The binder covered a surface of two neighbouring patches on its target, a tyrosine-specific protein phosphatase domain-containing protein from Oscillospiraceae. One was an acidic stretch of loops and short helical turns, studded with aromatic rings. The other was a largely helical face with exposed hydrophobic side chains among polar ones.

Target sequence: MNVSVLSRNDVYKIIVNGEFPKNTAVITFFDPPDGHSAGYQPVDYSDVTDDVFYVCIPDIDWDAFENDPEGIKAFFPQAGEAAEFILKVHDEGKDIICQCDYGQSRSAGCAMAILEYFEGNGKKIFEDHRYFPNQLVFGKILSALKQKQKDVAAFSP

Starting nanobody sequence: QVQLQESGGGLVEAGGSLRLSCLGSGLTYGFGERGWFRQAPGKEREFVASIMKVGGWTNYADSVKGRFTISRDNAKNTVYLQMSSLKPEDTAVYYCAGLLSGGRTVWGQGTQVTVSS

A model of the two together, with the target as the first chain:
């Protein structure tokens, strides 16, 4: 599985140029509607791939929470479904693009979790100075992947 | 108010050891990533070490690998830099840093480390 971290502009360029890679799934992070990002729309992948998982969460991390363990718990409620999507993509022998607006935080945290789970080398993303990986996204995806593996192992013959 | 405060700087002989501390305040759950930077006279500030909150991964500048160790105590909101086998070229003001959402960095005031030959 090849794992890529791309910005909104990067994926627009490859879609417009007809260069979107074959046999490739997308997990895409976009901002919820608010007064500052009203009208923001996720990238439309419908003409280039059928395997897209859309995640609508803000780009916030541990520092955004004050005495709010329920807020941390509720952040990224789709993490379990994202993990199922990632496992399905891997089992189908597909590559994955992790995409967010700037390609630096949410998508990097996601890519870091995928690389760590399958290859044990998620640290490569952390060491790359282009990225500021979102650590809540990283931790929630990685924990969800590990939990799904336990569920699959329980049904093993 | 989000703040970082370094302590533990001082004068030490070459080959000696020193432990720096960085206390964070103003964040219930602390920073996701904490780091140490240093600035020697007439030079630009340079990366020394960093540590993630999740996974506990560390990163080091090549010049300090094997001699310096970064660690964290999340219960105390404190990050440490254990410096060993100190050299005169380690002489600098050491700054603690914490990364906030959106890539903004909070800096401490700095603590002087002087390594005598």
């Amino acid at each position: 599985m090849n794992v890529s971290v791309l910005s909104r502009n990067d994926v627009y360029k490859i879609i417009v140029n007809g260069e979107f890679p074959k046999n490739t799934a997308v997990i895409t992070f976009f901002d919820p509607p608010d007064g500052h990002s009203a009208g923001y729309q996720p990238v439309d992948y419908s003409d280039v791939t059928d395997d897209v998982f859309y995640v609508c969460i803000p780009d916030i991390d541990w520092d955004a929470f004050e005495n709010d363990p329920e807020g941390i718990k509720a952040f990224f409620p789709q993490a379990g479904e994202a993990a199922e999507f990632i496992l399905k993509v891997h089992d189908e022998g597909k590559d994955i693009i992790c995409q967010c607006d700037y390609g630096q935080s949410r998508s990097a945290g996601c890519a870091m979790a995928i690389l760590e789970y399958f290859e044990g080398n998620g640290k490569k993303i952390f060491e790359d100075h282009r990225y500021f990986p979102n650590q809540l996204v990283f931790g929630k995806i990685l924990s969800a992947l590990k939990q799904k593996q336990k569920d699959v192992a329980a049904f093993s013959p | 108010q989000v703040q970082l405060q370094e302590s533990g700087g001082g004068l030490v002989e070459a080959g000696g050891s020193l432990r720096l501390s960085c206390l964070g305040s103003g964040l219930t759950y602390g920073f996701g990533e904490r780091g140490w930077f240093r600035q020697a006279p007439g030079k630009e500030r340079e990366f020394v070490a960093s540590i993630m909150k999740v996974g506990g991964w560390t990163n080091y500048a090549d010049s300090v690998k094997g001699r310096f160790t970064i660690s964290r105590d999340n219960a105390k909101n404190t990050v440490y830099l254990q410096m060993s086998s100190l050299k005169p070229e380690d002489t600098a003001v050491y700054y603690c840093a914490g990364l906030l959402s959106g890539g903004r960095t909070v800096w401490g005031q700095g603590t002087q480390v002087t390594v005598s030959s």

Residues were numbered sequentially along each chain, without an antibody numbering scheme. At the start, the binder's CDR1 and CDR3 loops lay mainly along the acidic stretch, around target residues I60 to D68, while CDR2 covered the helical face, including target M112, F126, Q135 and F138. All structures and outcomes here were computed, with designs judged by a predicted interface score, and none was confirmed by experiment.

## Round 1: positions 27 and 101

L27P/S101L was far inferior to the starting design by the score, and was dropped. Binder L27 in CDR1 had rested against target D63. Binder S101 in CDR3 had touched target I60 and hydrogen-bonded to D63 and the backbone of D61. Leucine lacks serine's hydroxyl and proline restricts the backbone, so either could have been responsible. The variant could not be placed reliably, leaving its contacts unknown.

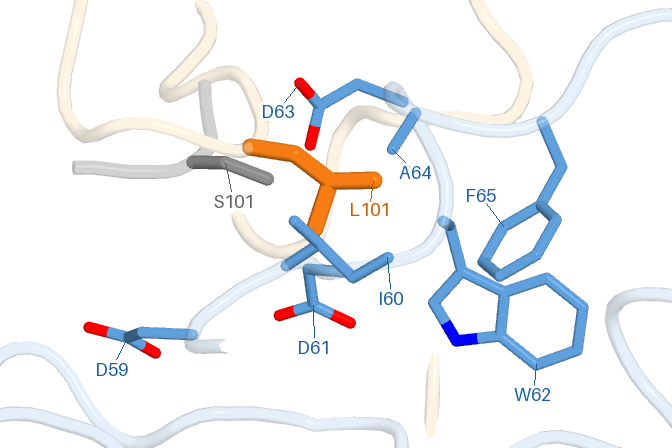
S101L laid onto the earlier design's pose near target I60, D61 and D63, with the old side chain gray, the new one orange and target residues blue. These views use one predicted model apiece and draw its polar contacts as dashes; the text follows the consensus of the predictions, so the two can differ.

## Round 2: positions 29, 32, 99 and 100

Y29Q/G32L/L99F/L100A came out behind in the prediction, so the starting design remained the current lead. Binder Y29 had nestled among target W62, F65, N67, D68 and I72, and the backbone of G32 had bonded to target Q135. In CDR3, L99 had met target F132 and L100 had met D63. Losing the tyrosine ring from a partly aromatic site was a plausible cost, but with four mutations and an uncertain pose, none could be singled out.

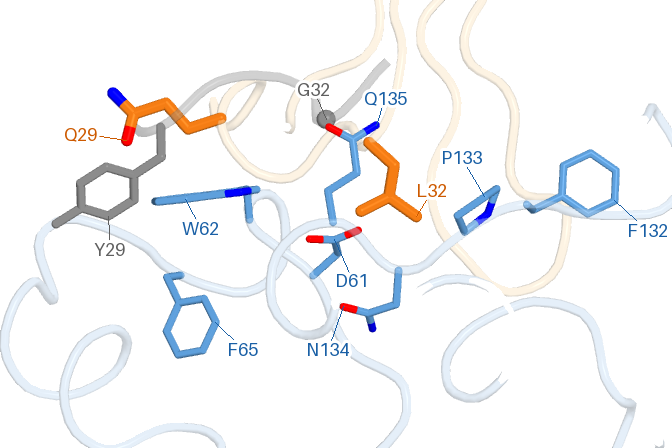
Y29Q and G32L laid onto the earlier design's pose, with target W62, F65 and Q135.

## Round 3: position 55

G55E came out ahead in the prediction and became the current lead. The binder's glycine in CDR2 had made no consistent contact, whereas the glutamate lay against target F138. Although glutamate ends in a charge, its methylene groups can cover part of an aromatic ring. That added contact apparently outweighed the loss of one between binder V54 and target W62.

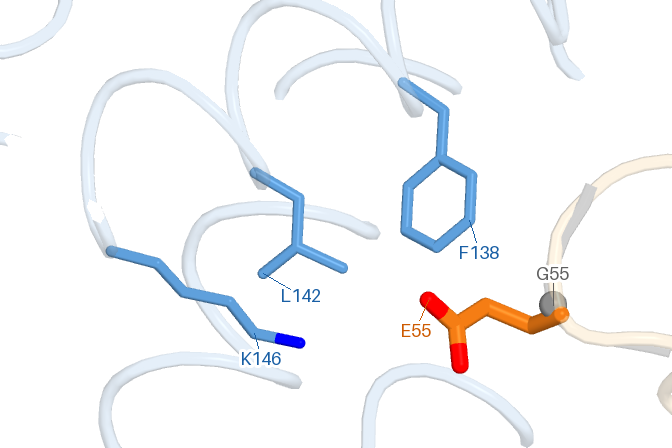
G55E beside target F138, L142 and K146.

## Round 4: position 59

By the score, N59L was far inferior to the current lead and was discarded. Binder N59, at the end of CDR2, had touched target F126 and E127. Leucine is similar in size but cannot hydrogen-bond through its side chain, which suggested that this spot beside an acidic residue suited a polar group. The model gave no dependable pose against which to check that idea.

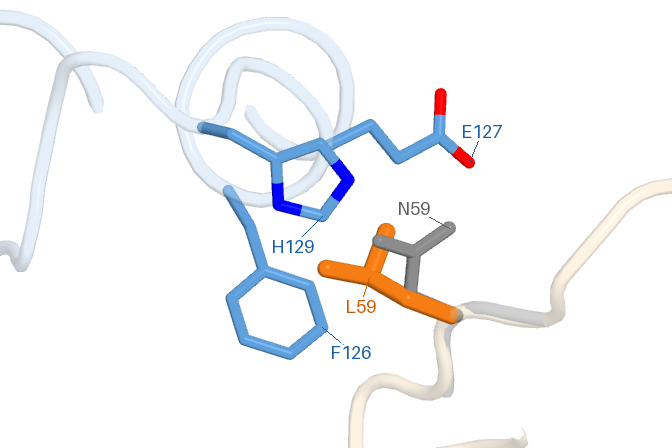
N59L laid onto the earlier design's pose, near target F126, E127 and H129.

## Round 5: positions 33 and 53

E33T/K53R came out far ahead in the prediction, and both mutations joined G55E in the current lead. Binder E33 in CDR1 had leaned on target F126, while the threonine made a hydrogen bond to target Q135. In CDR2, R53 kept the lysine's contact with target W62 and its backbone bond to Q135.

Threonine may have helped by replacing a charge beside a hydrophobic ring with a short hydrogen-bonding group. Arginine's flat guanidinium group may also have suited the tryptophan. Neither was tested alone, so the credit belonged to the pair.

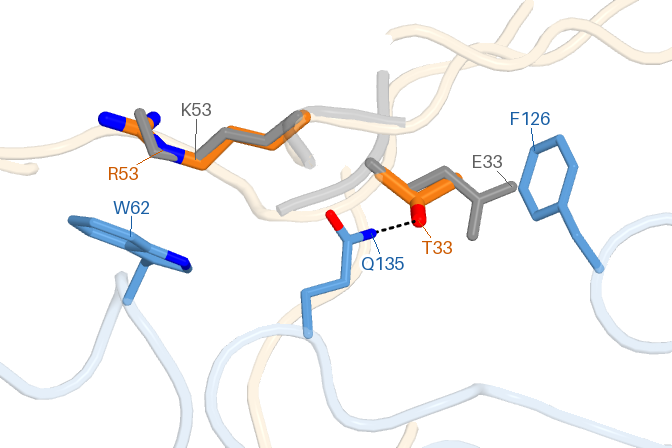
K53R and E33T with target W62, F126 and Q135.

## Round 6: positions 32 and 58

G32R/T58I fell far behind the current lead in the prediction and was set aside. Binder R32 kept the backbone bond to target Q135, formed a salt bridge with D61, and hydrogen-bonded to S105 and the backbone of F132. Binder I58 preserved the threonine's backbone bond to target K123, but neighbouring N59 lost touch with target F126. The contacts did not readily explain so large a drop, and showed that new polar bonds need not improve a design.

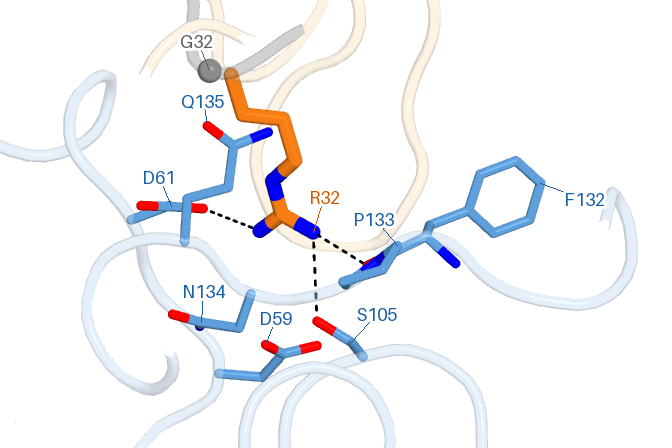
G32R among target D61, S105, F132 and Q135.

## Round 7: position 28

T28L proved far inferior by the score, leaving the current lead unchanged. Binder T28 in CDR1 had touched target E66 and N67 and hydrogen-bonded to the N67 backbone. Leucine retained only the E66 contact. Next door, binder Y29 lost both its contact with N67 and its bond to the backbone of target D68. The small, branched threonine seemed to help seat its aromatic neighbour.

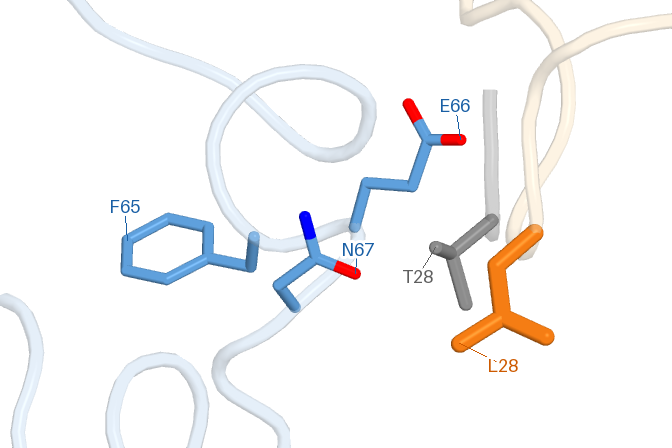
T28L next to target F65, E66 and N67.

## Round 8: position 51

The prediction put I51S behind the current lead, and it was not kept. Both isoleucine and serine at this CDR2 position only grazed target F126. The losses came elsewhere: binder G32 and V54 gave up their backbone bonds to target Q135, and V54 no longer rested against it. The hydrophobic isoleucine had probably supported the binder's loops from within, which a small polar residue did less well.

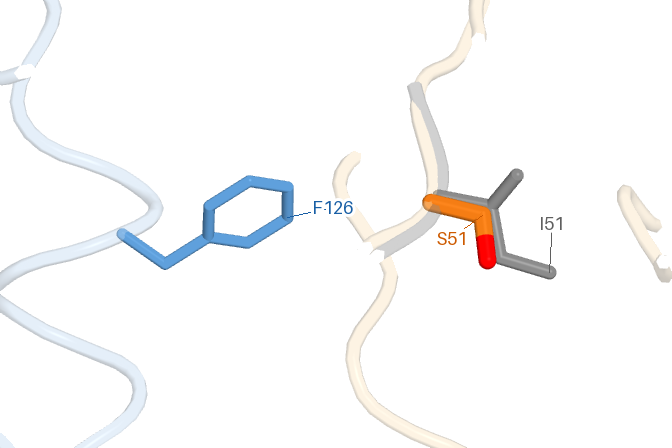
I51S near target F126.

## Round 9: position 28

T28K came out far behind in the prediction and was rejected. A positive charge might have seemed suited to this acidic stretch, but binder K28 formed no salt bridge. A backbone bond to target E66 replaced the threonine's contacts, and binder Y29 again lost its bond to the D68 backbone. Two longer side chains of different chemistry had disturbed the same neighbour, pointing to threonine's particular fit.

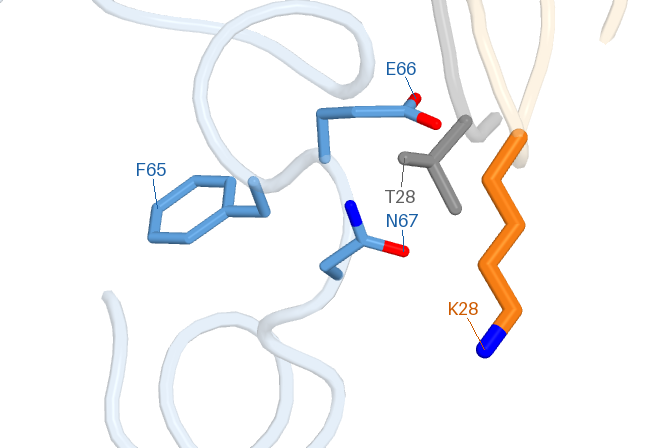
T28K alongside target F65, E66 and N67.

## Round 10: positions 32, 34, 51 and 54

G32S/R34M/I51V/V54L was superior by the score, and all four mutations passed into the current lead. Binder S32 kept the backbone bond to target Q135 and now also rested against that residue. Position 34 made no lasting target contact as arginine or methionine. V51 only brushed target F126, but unlike serine it preserved the position's hydrophobic character. L54 kept the valine's contacts with target Q135 and F138, including the backbone bond to Q135. A snugger fit around Q135 was one possible reason for the gain, though no single mutation could be credited.

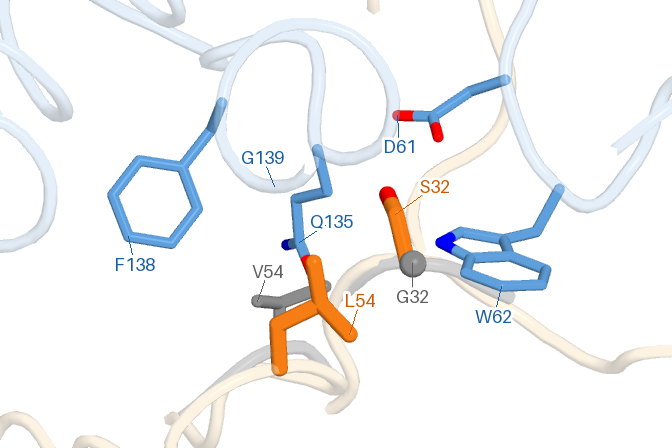
V54L and G32S with target W62, Q135 and F138.

## Round 11: position 103

G103T was about level with the current lead by the score and was not adopted. The binder's glycine in CDR3 had scarcely reached target F132, while threonine made real contact. Binder L99 already touched that ring, so further coverage may have had little to offer.

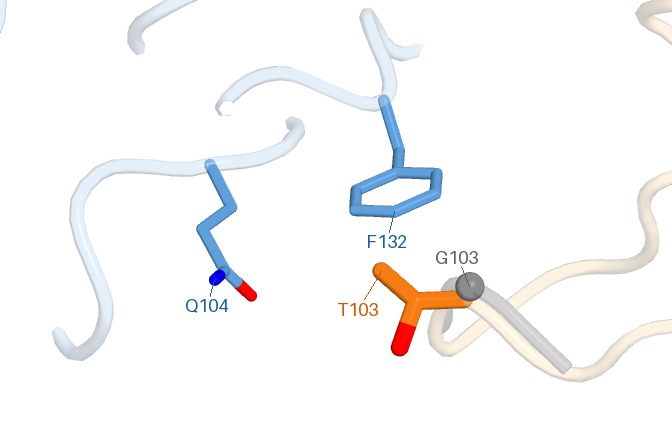
G103T near target Q104 and F132.

## Round 12: positions 29, 33, 52 and 53

Y29V/T33H/M52W/R53L was far inferior by the score, and the current lead stood. Binder Y29 and R53 had both touched target W62, T33 had met F126 and bonded to Q135, and M52 had fitted among M112, F126, Q135 and F138. Rigid rings at positions 33 and 52 may have crowded the helical face, while valine and leucine offered W62 less surface. With no trustworthy pose, these remained guesses.

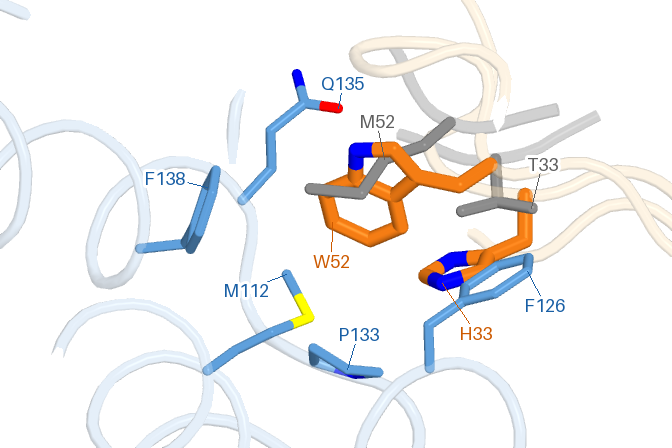
M52W and T33H laid onto the earlier design's pose, with target M112, F126, Q135 and F138.

## Round 13: positions 29, 30, 99 and 101

In the prediction, Y29H/G30D/L99I/S101K finished far behind, so none of it was retained. Binder H29 held none of the tyrosine's contacts, and I99 lost target F132. K101 touched target D59 but gave up the serine's contact with I60 and its bonds to D61 and D63.

Binder D30, replacing a glycine that had hardly met the target, gained contact with W62 and a backbone bond to D63, and S32 gained a bond to D61. However, binder L27 lost target D63, T28 lost N67, and R53 lost its bond to Q135. The gains apparently could not offset such widespread loosening.

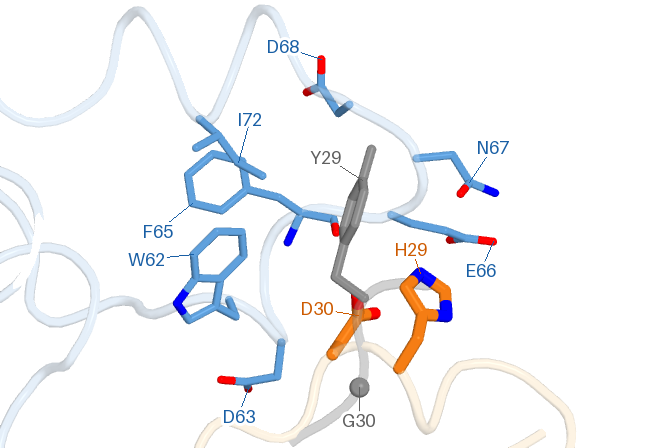
Y29H and G30D with target W62, D63, F65, N67 and I72.

## Round 14: positions 28, 32, 58 and 100

T28A/S32T/T58Y/L100F also came out far behind in the prediction and was abandoned. Binder A28 kept target N67 but lost E66. T32 rested on target D61 instead of Q135, while keeping its backbone bond to Q135. Y58 still bonded to target K123 through its backbone, and F100 still touched D63. Unmutated binder S101 lost target I60, its bond to D61 and its backbone bond to D63. The bulkier F100 beside it may have shifted CDR3, although this was not isolated.

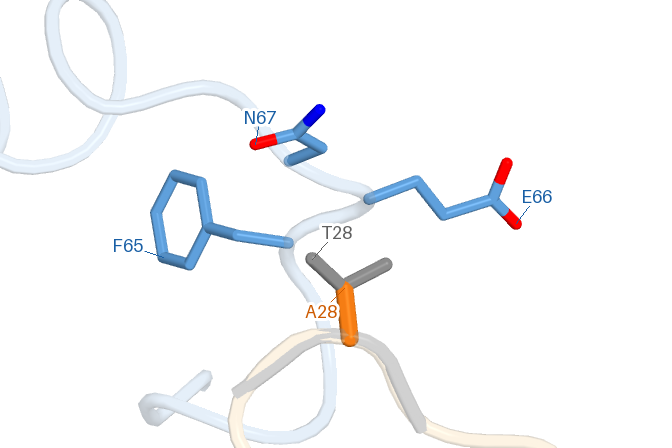
T28A beside target F65, E66 and N67.

## Round 15: position 32

S32N left the score essentially unchanged, and serine stayed. Binder N32 kept the backbone bond to target Q135 but traded its other contact there for one with D61, adding hydrogen bonds to D63 and the backbone of W62. Polar groups must shed water to pair up, which may explain why extra bonds brought no clear benefit.

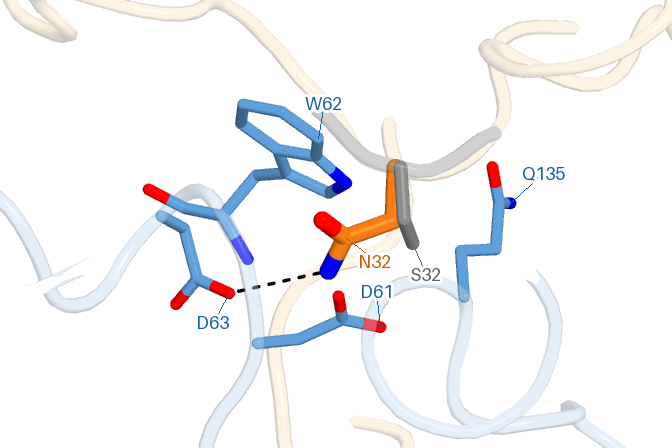
S32N with target D61, W62, D63 and Q135.

## The resulting design

The best design was the lead from round 10, carrying G32S/E33T/R34M/I51V/K53R/V54L/G55E. It was far superior to the start by the score, and its interface was predicted with confidence.

Final sequence: QVQLQESGGGLVEAGGSLRLSCLGSGLTYGFSTMGWFRQAPGKEREFVASVMRLEGWTNYADSVKGRFTISRDNAKNTVYLQMSSLKPEDTAVYYCAGLLSGGRTVWGQGTQVTVSS

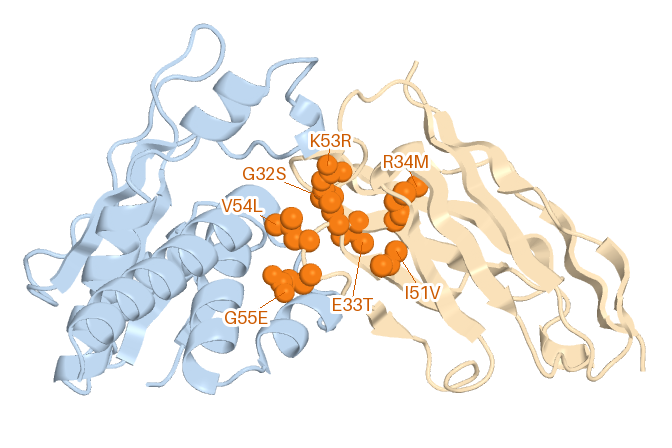
The whole final complex, with the target pale blue, the binder pale orange and side chains that differ from the start as orange spheres.

## What the predictions favored

On the helical face, the predictions favored a binder that surrounded target Q135 with backbone bonds from positions 32, 53 and 54 and a bond from the short, polar T33. Binder M52 and W57 supplied hydrophobic cover for target M112, F126 and F138, though W57 was never varied. L54 and E55 added to the cover of F138, and R53 met target W62. Position 59 fared better as asparagine, which in the final design also bonded to target H129. Position 51 suited a branched hydrophobic residue, and position 32 accepted serine or asparagine.

Along the acidic stretch, the favored designs kept threonine at binder position 28, tyrosine at 29 against target W62, F65 and I72, and serine at 101 bonding to D61 and D63. The evidence for positions 29 and 101 came only from combined mutations. The predictions argued against long side chains at 28, leucine at 59 and serine at 51. They also gave no support to adding positive charge simply because the surface was acidic, or to gaining new contacts at the expense of a neighbour's existing ones.